Q: How can a small helical binder suit a surface where greasy side chains lie among charged ones? The target, a MerR family transcriptional regulator from Clostridium baratii, poses that problem.

The target sequence is: MDIKFTVGELAKLHNLSKQTLIFYDKIGLFKPKIIDSNNNYRYYTSEQLEVLDSILILKEIGIPLKEIKTFLEDRNIDSTLELMKKQKKELKKQELQLKLIIRRLTNKIETLENIKIVFILKKLKKNI

The starting minibinder, 79 residues long, is: SEEEEKEAELRRLYFDLVWLKFILAHRGRVLARVEREFRAGGGRDPALRELIRKQRIFIAIVRRKIRRVIRRIIEVERR

Backbone model:
Amino acid sequence: MDIKFTVGELAKLHNLSKQTLIFYDKIGLFKPKIIDSNNNYRYYTSEQLEVLDSILILKEIGIPLKEIKTFLEDRNIDSTLELMKKQKKELKKQELQLKLIIRRLTNKIETLENIKIVFILKKLKKNI
Amino acid sequence: SEEEEKEAELRRLYFDLVWLKFILAHRGRVLARVEREFRAGGGRDPALRELIRKQRIFIAIVRRKIRRVIRRIIEVERR
Repeated sequence: MDIKFTVGELAKLHNLSKQTLIFYDKIGLFKPKIIDSNNNYRYYTSEQLEVLDSILILKEIGIPLKEIKTFLEDRNIDSTLELMKKQKKELKKQELQLKLIIRRLTNKIETLENIKIVFILKKLKKNI
Repeated sequence: SEEEEKEAELRRLYFDLVWLKFILAHRGRVLARVEREFRAGGGRDPALRELIRKQRIFIAIVRRKIRRVIRRIIEVERR
């Protein structure tokens, strides 16, 4: 028995919009195997879901669609390692940037909390 | 040479095995998310129930592919 999925089922299952899947079809990245001639419904087979999963794994890591398309055309361990190592280095840069932003935010929060404490102490002195 | 062809085939098979394991892990996370949504909605959404059923069947298909690749690796290594 062939398991098949509509565009709507795939969208829900993978937290994607239908428009995203239609876009993947238009650019040749991920095309439905079956198009019903009566209603133009797009159906994807279970065999095609491996390709979609590969796309989503790489997209989740932040790899651009152009590089994902290249990966699908010539999948091998050497090019995949190079691609993943490059992306890991980029994500490490972003992690450092976020750490610096969080530190600046922490300092601002402490400054504001200190002002709040000063007003509390002034109120306590007035009541004495 | 025959030894170079064997090594090239093993490299492809080991890469395929690892990638299938990545896919299995990804589908496991997707299934868990859909199952949580189904339970949070009271376990009554027939569309979510059907998607869960289809996903479990496909996970079993991926597991069978993994076993087939493992068997092929063992066969090639014995040459």

A: It has to cover nonpolar patches while leaving polar groups either a partner or access to water, and this design meets the site with two helices. Nothing here is measured in a lab: the structures are computed, and each effect is judged from the predicted interface.

Q: Taking that design as the parent, what does Glu37Asp in the first helix do?

A: Predicted binding is essentially unchanged. Binder Glu37 forms a salt bridge with target Lys12. Aspartate keeps the charge but is a carbon shorter and finds no lasting partner, so the bridge seems dispensable in this parent, which stays as it is.

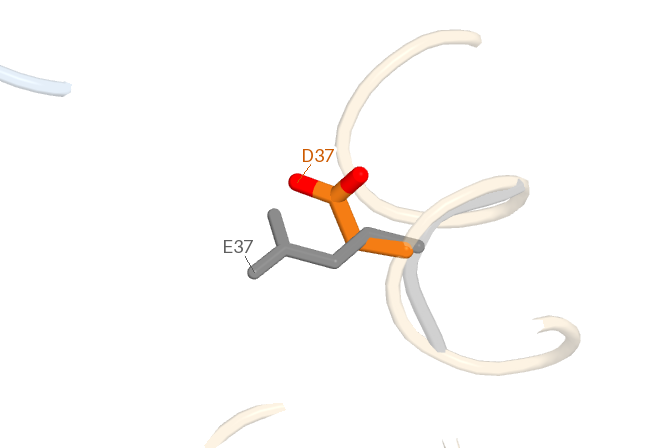
Glu37Asp is shown with the old binder laid onto the new pose, the old side chain gray and the new one orange, with no target residue (otherwise blue) near enough to draw. Throughout, dashed lines are the polar contacts of just the one model drawn; a bond that most other predictions lack is treated as absent in the text.

Q: What about Trp19Phe, earlier in that helix?

A: It is predicted to diminish binding sharply. Binder Trp19 lies against target Ser54, Leu58, Phe71, Arg75 and Met84, and hydrogen-bonds to Ser54. Phenylalanine keeps much of the packing but loses Arg75 and the hydrogen bond. The pocket probably favors both the breadth of the indole ring and its NH donor, though this mutation cannot separate them.

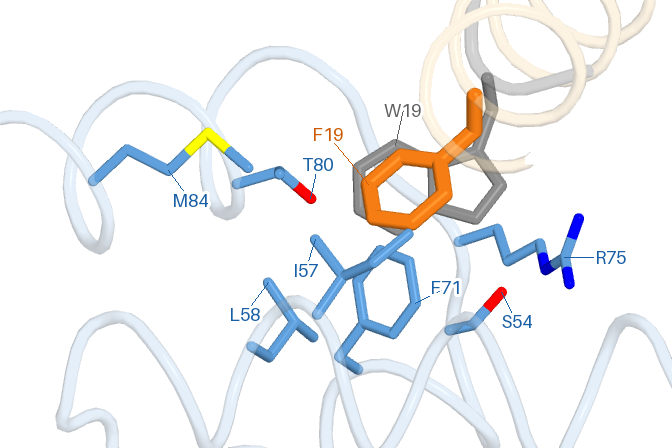
Trp19Phe is shown among target Ser54, Ile57, Leu58, Phe71, Arg75, Thr80 and Met84.

Q: How does Glu37Gln fare?

A: The variant is predicted to bind about as well as the parent. Glutamine has glutamate's length without its charge, and the bridge to target Lys12 disappears with nothing in its place. As with aspartate, this has no evident cost, and the parent keeps Glu37.

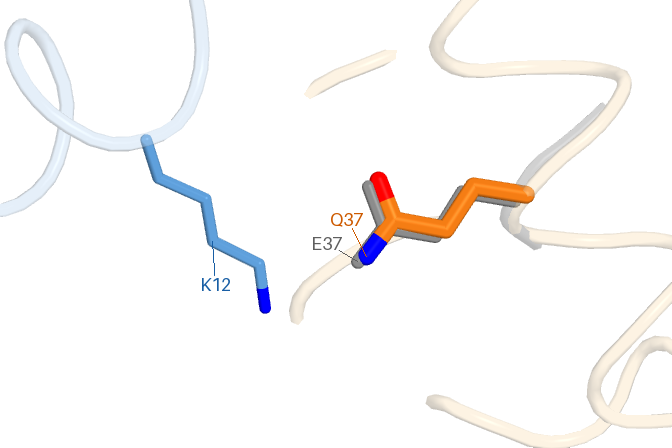
Glu37Gln is shown beside target Lys12.

Q: And Arg33Tyr, one helical turn away?

A: This mutation is predicted to diminish binding. Binder Arg33 hydrogen-bonds to the backbone of target Leu13, whereas tyrosine makes no persistent contact. Binder Leu51 also loses touch with target Lys12. A long, flexible donor may reach that backbone where a rigid ring cannot.

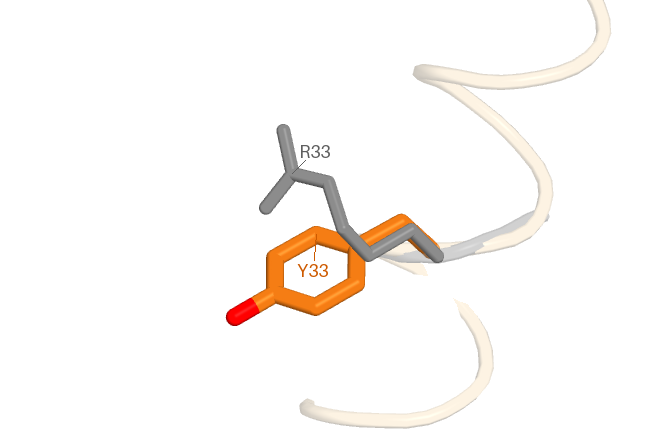
Arg33Tyr is shown with the old binder laid onto the new pose and no target residue near enough to draw.

Q: In the second helix, what comes of Lys54Asp?

A: The charge reversal is predicted to diminish binding. Binder Lys54 rests along target Ile3 and Phe5, hydrogen-bonds to the Lys4 backbone and pairs with Glu9. Aspartate gives all this up and only grazes target Leu13. It is probably too short for the packing, and its charge would repel Glu9.

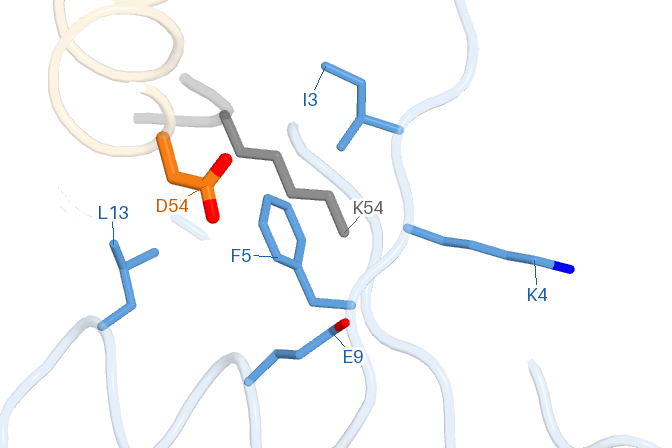
Lys54Asp is shown with target Ile3, Lys4, Phe5, Glu9 and Leu13.

Q: What does Ile23His do in the first helix?

A: It is predicted to diminish binding. Binder Ile23 sits against target Glu50 and Asp53, and so does histidine, so the local contacts do not explain the result. Elsewhere, binder Asp16 loses its salt bridge to target Arg75, which may mean the flat, polar ring alters how the helix sits.

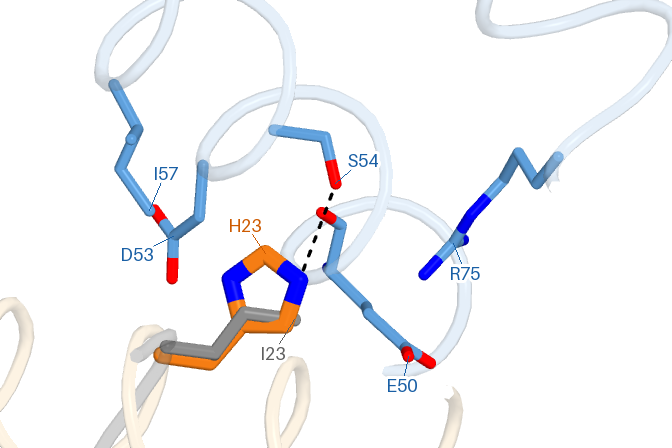
Ile23His is shown with target Glu50, Asp53, Ser54, Ile57 and Arg75.

Q: And Ile57Lys in the second helix?

A: Predicted binding holds level. Like binder Ile57, the lysine touches target Ile3, and it adds a salt bridge to target Asp2. Such a pair may gain little over leaving the charges in water. The mutation is not carried forward.

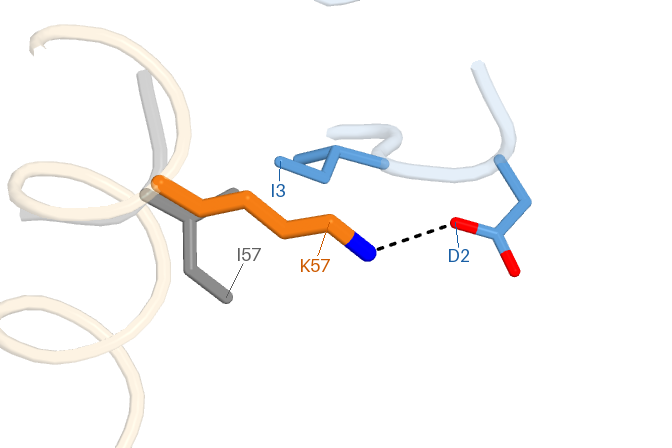
Ile57Lys is shown beside target Asp2 and Ile3.

Q: Farther along that helix, what about Lys65Leu?

A: Leucine here is predicted to diminish binding. Binder Lys65 bridges to target Glu50, while leucine leans on target Glu47 instead. Other contacts shift too: binder Phe58, Ile61 and Arg68 pick up target His14, Ser46 and Glu47, respectively, while binder Leu51, Lys54 and Gln55 lose target Lys12, Glu9 and Leu13. That rearrangement along the helix may matter more than the missing bridge to Glu50.

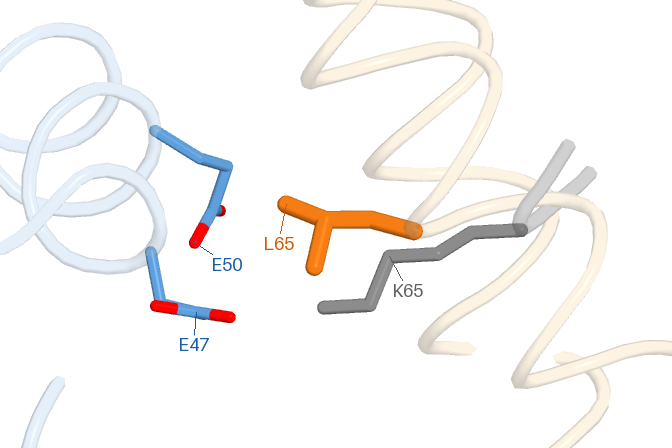
Lys65Leu is shown with target Glu47 and Glu50.

Q: What happens with Arg11Phe, early in the first helix?

A: The swap is predicted to diminish binding. Binder Arg11 forms a salt bridge with target Asp78, and phenylalanine settles against neighboring Ile77 instead. Binder Ile57 gains contact with target Met1, but binder Asp16 loses its bridge to target Arg75. The added nonpolar contact apparently does not repay the lost charge pairing.

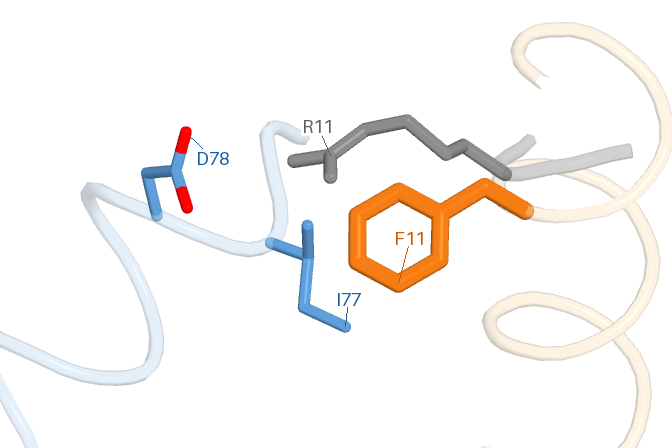
Arg11Phe is shown with target Ile77 and Asp78.

Q: How does Phe58Tyr in the second helix compare?

A: It is predicted to boost binding, and this variant becomes the parent. Binder Phe58 lies against target Ser46 and Leu49. Tyrosine preserves that packing and adds hydrogen bonds to target Asp53 and the backbone of Glu50. The likely benefit is a hydroxyl that finds polar partners without displacing the ring.

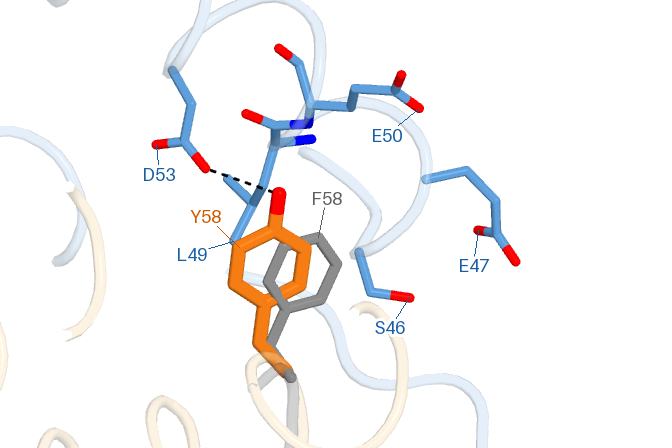
Phe58Tyr is shown with target Ser46, Glu47, Leu49, Glu50 and Asp53.

Q: With Tyr58 in place, what does Glu37Asp do?

A: Now it is predicted to diminish binding. The shorter side chain again loses the bridge to target Lys12, and this time binder Arg33 also loses its hydrogen bond to the target Leu13 backbone. That extra loss may explain why a mutation that is neutral in one parent is costly in another.

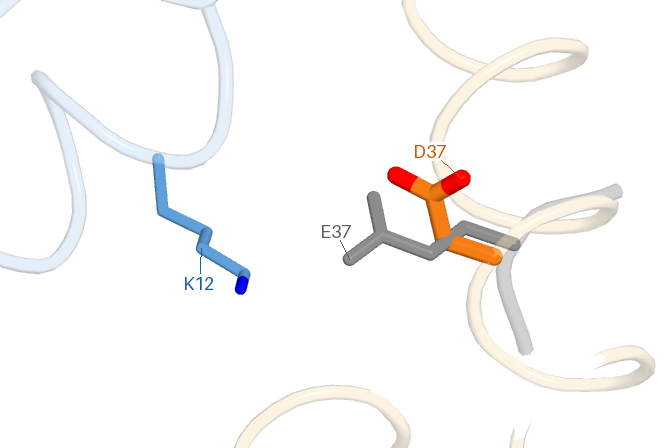
Glu37Asp is shown beside target Lys12.

Q: What about Phe22Met in the first helix?

A: Methionine is predicted to diminish binding. Binder Phe22 only brushes target Ile57 and Met84, and methionine brushes Ile57 alone. Binder Trp19 loses contact with target Ile57, while binder Arg27 gains one with target His14. The ring may help position Trp19, since its own light contacts explain little.

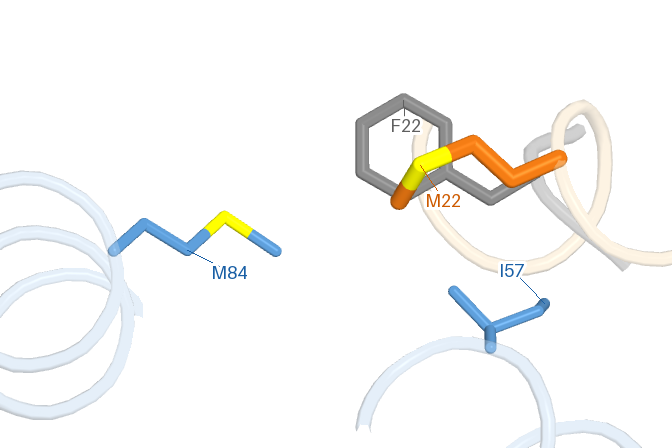
Phe22Met is shown with target Ile57 and Met84.

Q: And Gln55Ser in the second helix?

A: This mutation is predicted to boost binding, and it joins Tyr58 in the parent. Binder Gln55 rests on target Leu13, whereas serine has no stable contact, and binder Leu51 also parts from Leu13. These losses do not explain the gain. A smaller side chain might ease crowding, but that is conjecture.

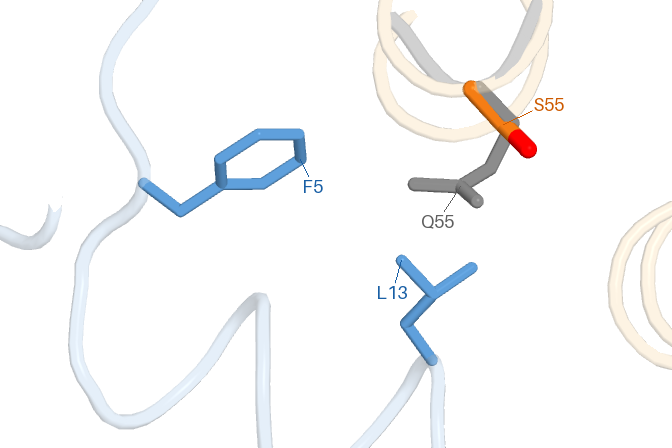
Gln55Ser is shown with target Phe5 and Leu13.

Q: One turn earlier, what does Leu51Gln do?

A: It is predicted to diminish binding greatly. In this parent, binder Leu51 nestles against target Phe5, Glu9 and Lys12. Glutamine retains only Lys12, adding a hydrogen bond to its backbone. Binder Tyr58 gains contacts with target Leu49 and Asp53, but binder Val30 and Arg33 lose target Leu13, and binder Glu37 loses its bridge to Lys12. The nonpolar leucine seems to seat this end of both helices.

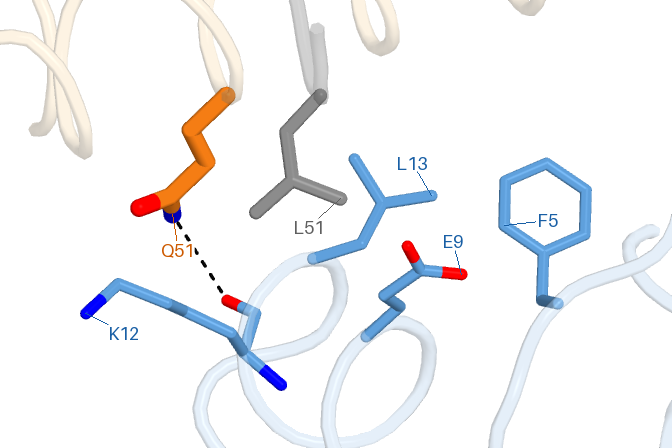
Leu51Gln is shown with target Phe5, Glu9, Lys12 and Leu13.

Q: What comes of His26Arg in the first helix?

A: Arginine is predicted to boost binding, and it is carried forward with Ser55 and Tyr58. Binder His26 lies against target Asp53 and Ile57. Arginine instead forms salt bridges with target Asp53 and Glu60, hydrogen-bonds to His14 and runs along Leu56. Its reach and dependable positive charge probably suit this acidic patch better than a short, mostly neutral histidine.

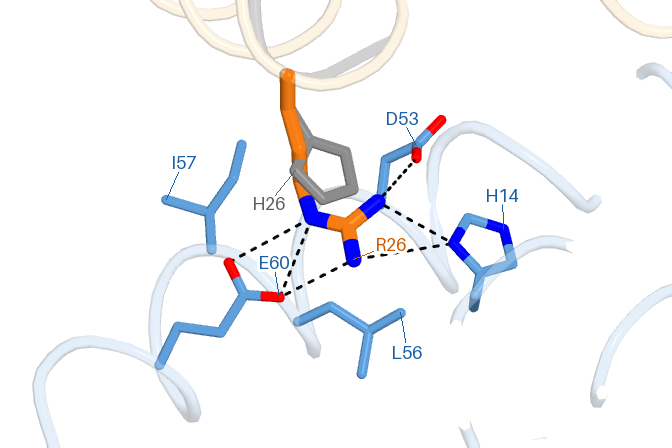
His26Arg is shown with target His14, Asp53, Leu56, Ile57 and Glu60.

Q: How does Tyr58Arg fare in that parent?

A: Predicted binding stays about the same. Binder Tyr58 touches target Leu49 and hydrogen-bonds to Asp53 and the Glu50 backbone. Arginine stretches across target Phe5, Leu13 and Leu49 and forms a salt bridge with Asp53. Each combines packing with a partner for Asp53, which may explain the tie. Tyrosine stays.

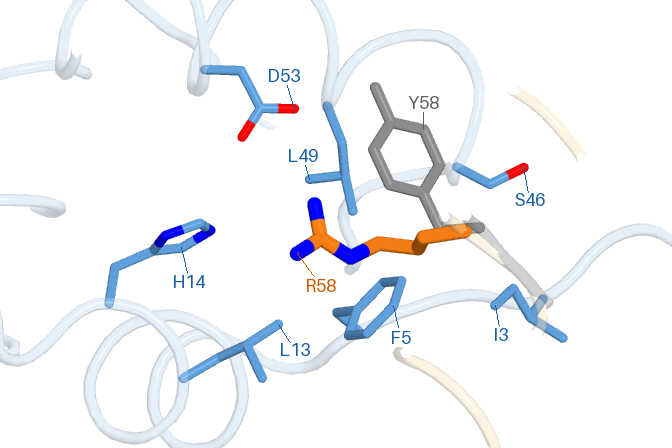
Tyr58Arg is shown with target residues including Phe5, Leu13, Leu49 and Asp53.

Q: What about Lys65Arg?

A: No clear change in binding is predicted. Binder Lys65 both lies against target Glu50 and pairs with its charge. Arginine, also positive, preserves the salt bridge without the packing, and the parent keeps lysine.

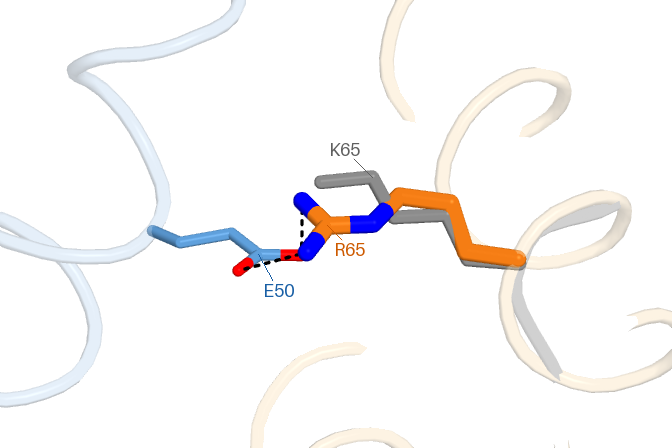
Lys65Arg is shown beside target Glu50.

Q: And Lys65Ser?

A: This also leaves predicted binding about level, and it is not adopted. The short serine loses target Glu50 and finds no other steady partner, so the bridge looks optional here. That fits the idea that Lys65Leu suffers from its wider rearrangement, although that variant has a different parent.

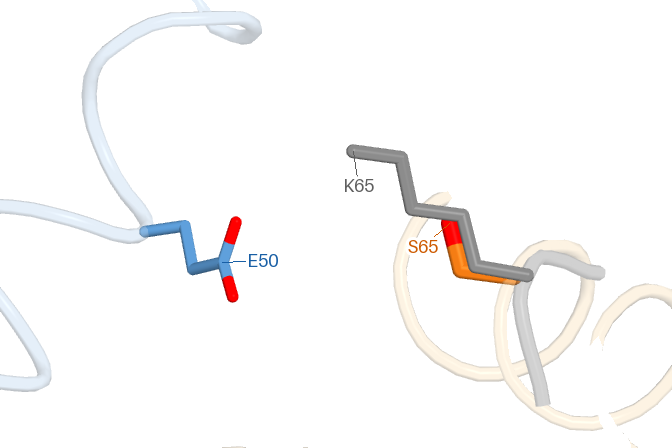
Lys65Ser is shown beside target Glu50.

Q: Which design comes out best overall?

A: The one carrying His26Arg/Gln55Ser/Phe58Tyr, a combination predicted to boost binding greatly over the starting design.

Its sequence is: SEEEEKEAELRRLYFDLVWLKFILARRGRVLARVEREFRAGGGRDPALRELIRKSRIYIAIVRRKIRRVIRRIIEVERR

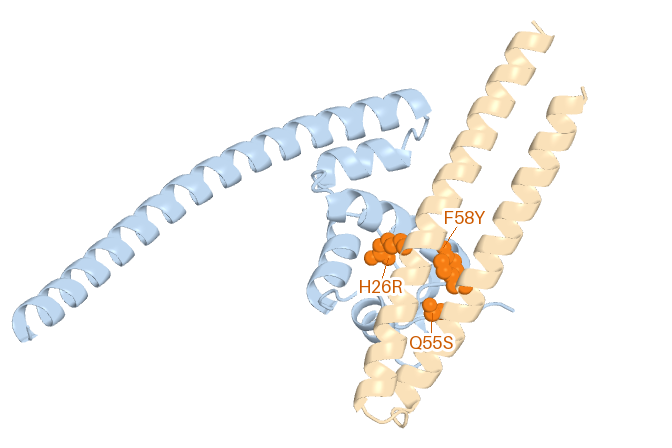
The whole final complex is shown with the target pale blue, the binder pale orange and the side chains that differ from the start as orange spheres.

Q: So what does this target want from a binder?

A: The predictions favor nonpolar anchors surrounded by polar side chains long enough to reach their partners. The clearest anchors are binder Trp19, a broad ring with a hydrogen-bond donor, and Leu51, a nonpolar side chain against target Glu9 and Lys12. Binder Phe15 also covers the patch around target Phe71 and Ile77, though no variant tests it.

Around target Asp53, they favor arginine at binder position 26 and a side chain at 58 that both packs and donates hydrogen bonds, whether tyrosine or arginine. They also favor keeping the binder's long, positive Arg11, Arg33 and Lys54, its nonpolar Phe22 and Ile23, and Glu37 once Tyr58 is present. Serine is preferred to glutamine at 55, for unclear reasons. Binder position 57 tolerates lysine, and 65 tolerates arginine or serine, while leucine at 65 is disfavored in the starting design.

Above all, the predictions argue against shrinking the ring at binder position 19 or putting a polar amide at 51. They also disfavor reversing the charge at 54 and trading the arginines at 11 and 33 for aromatic rings.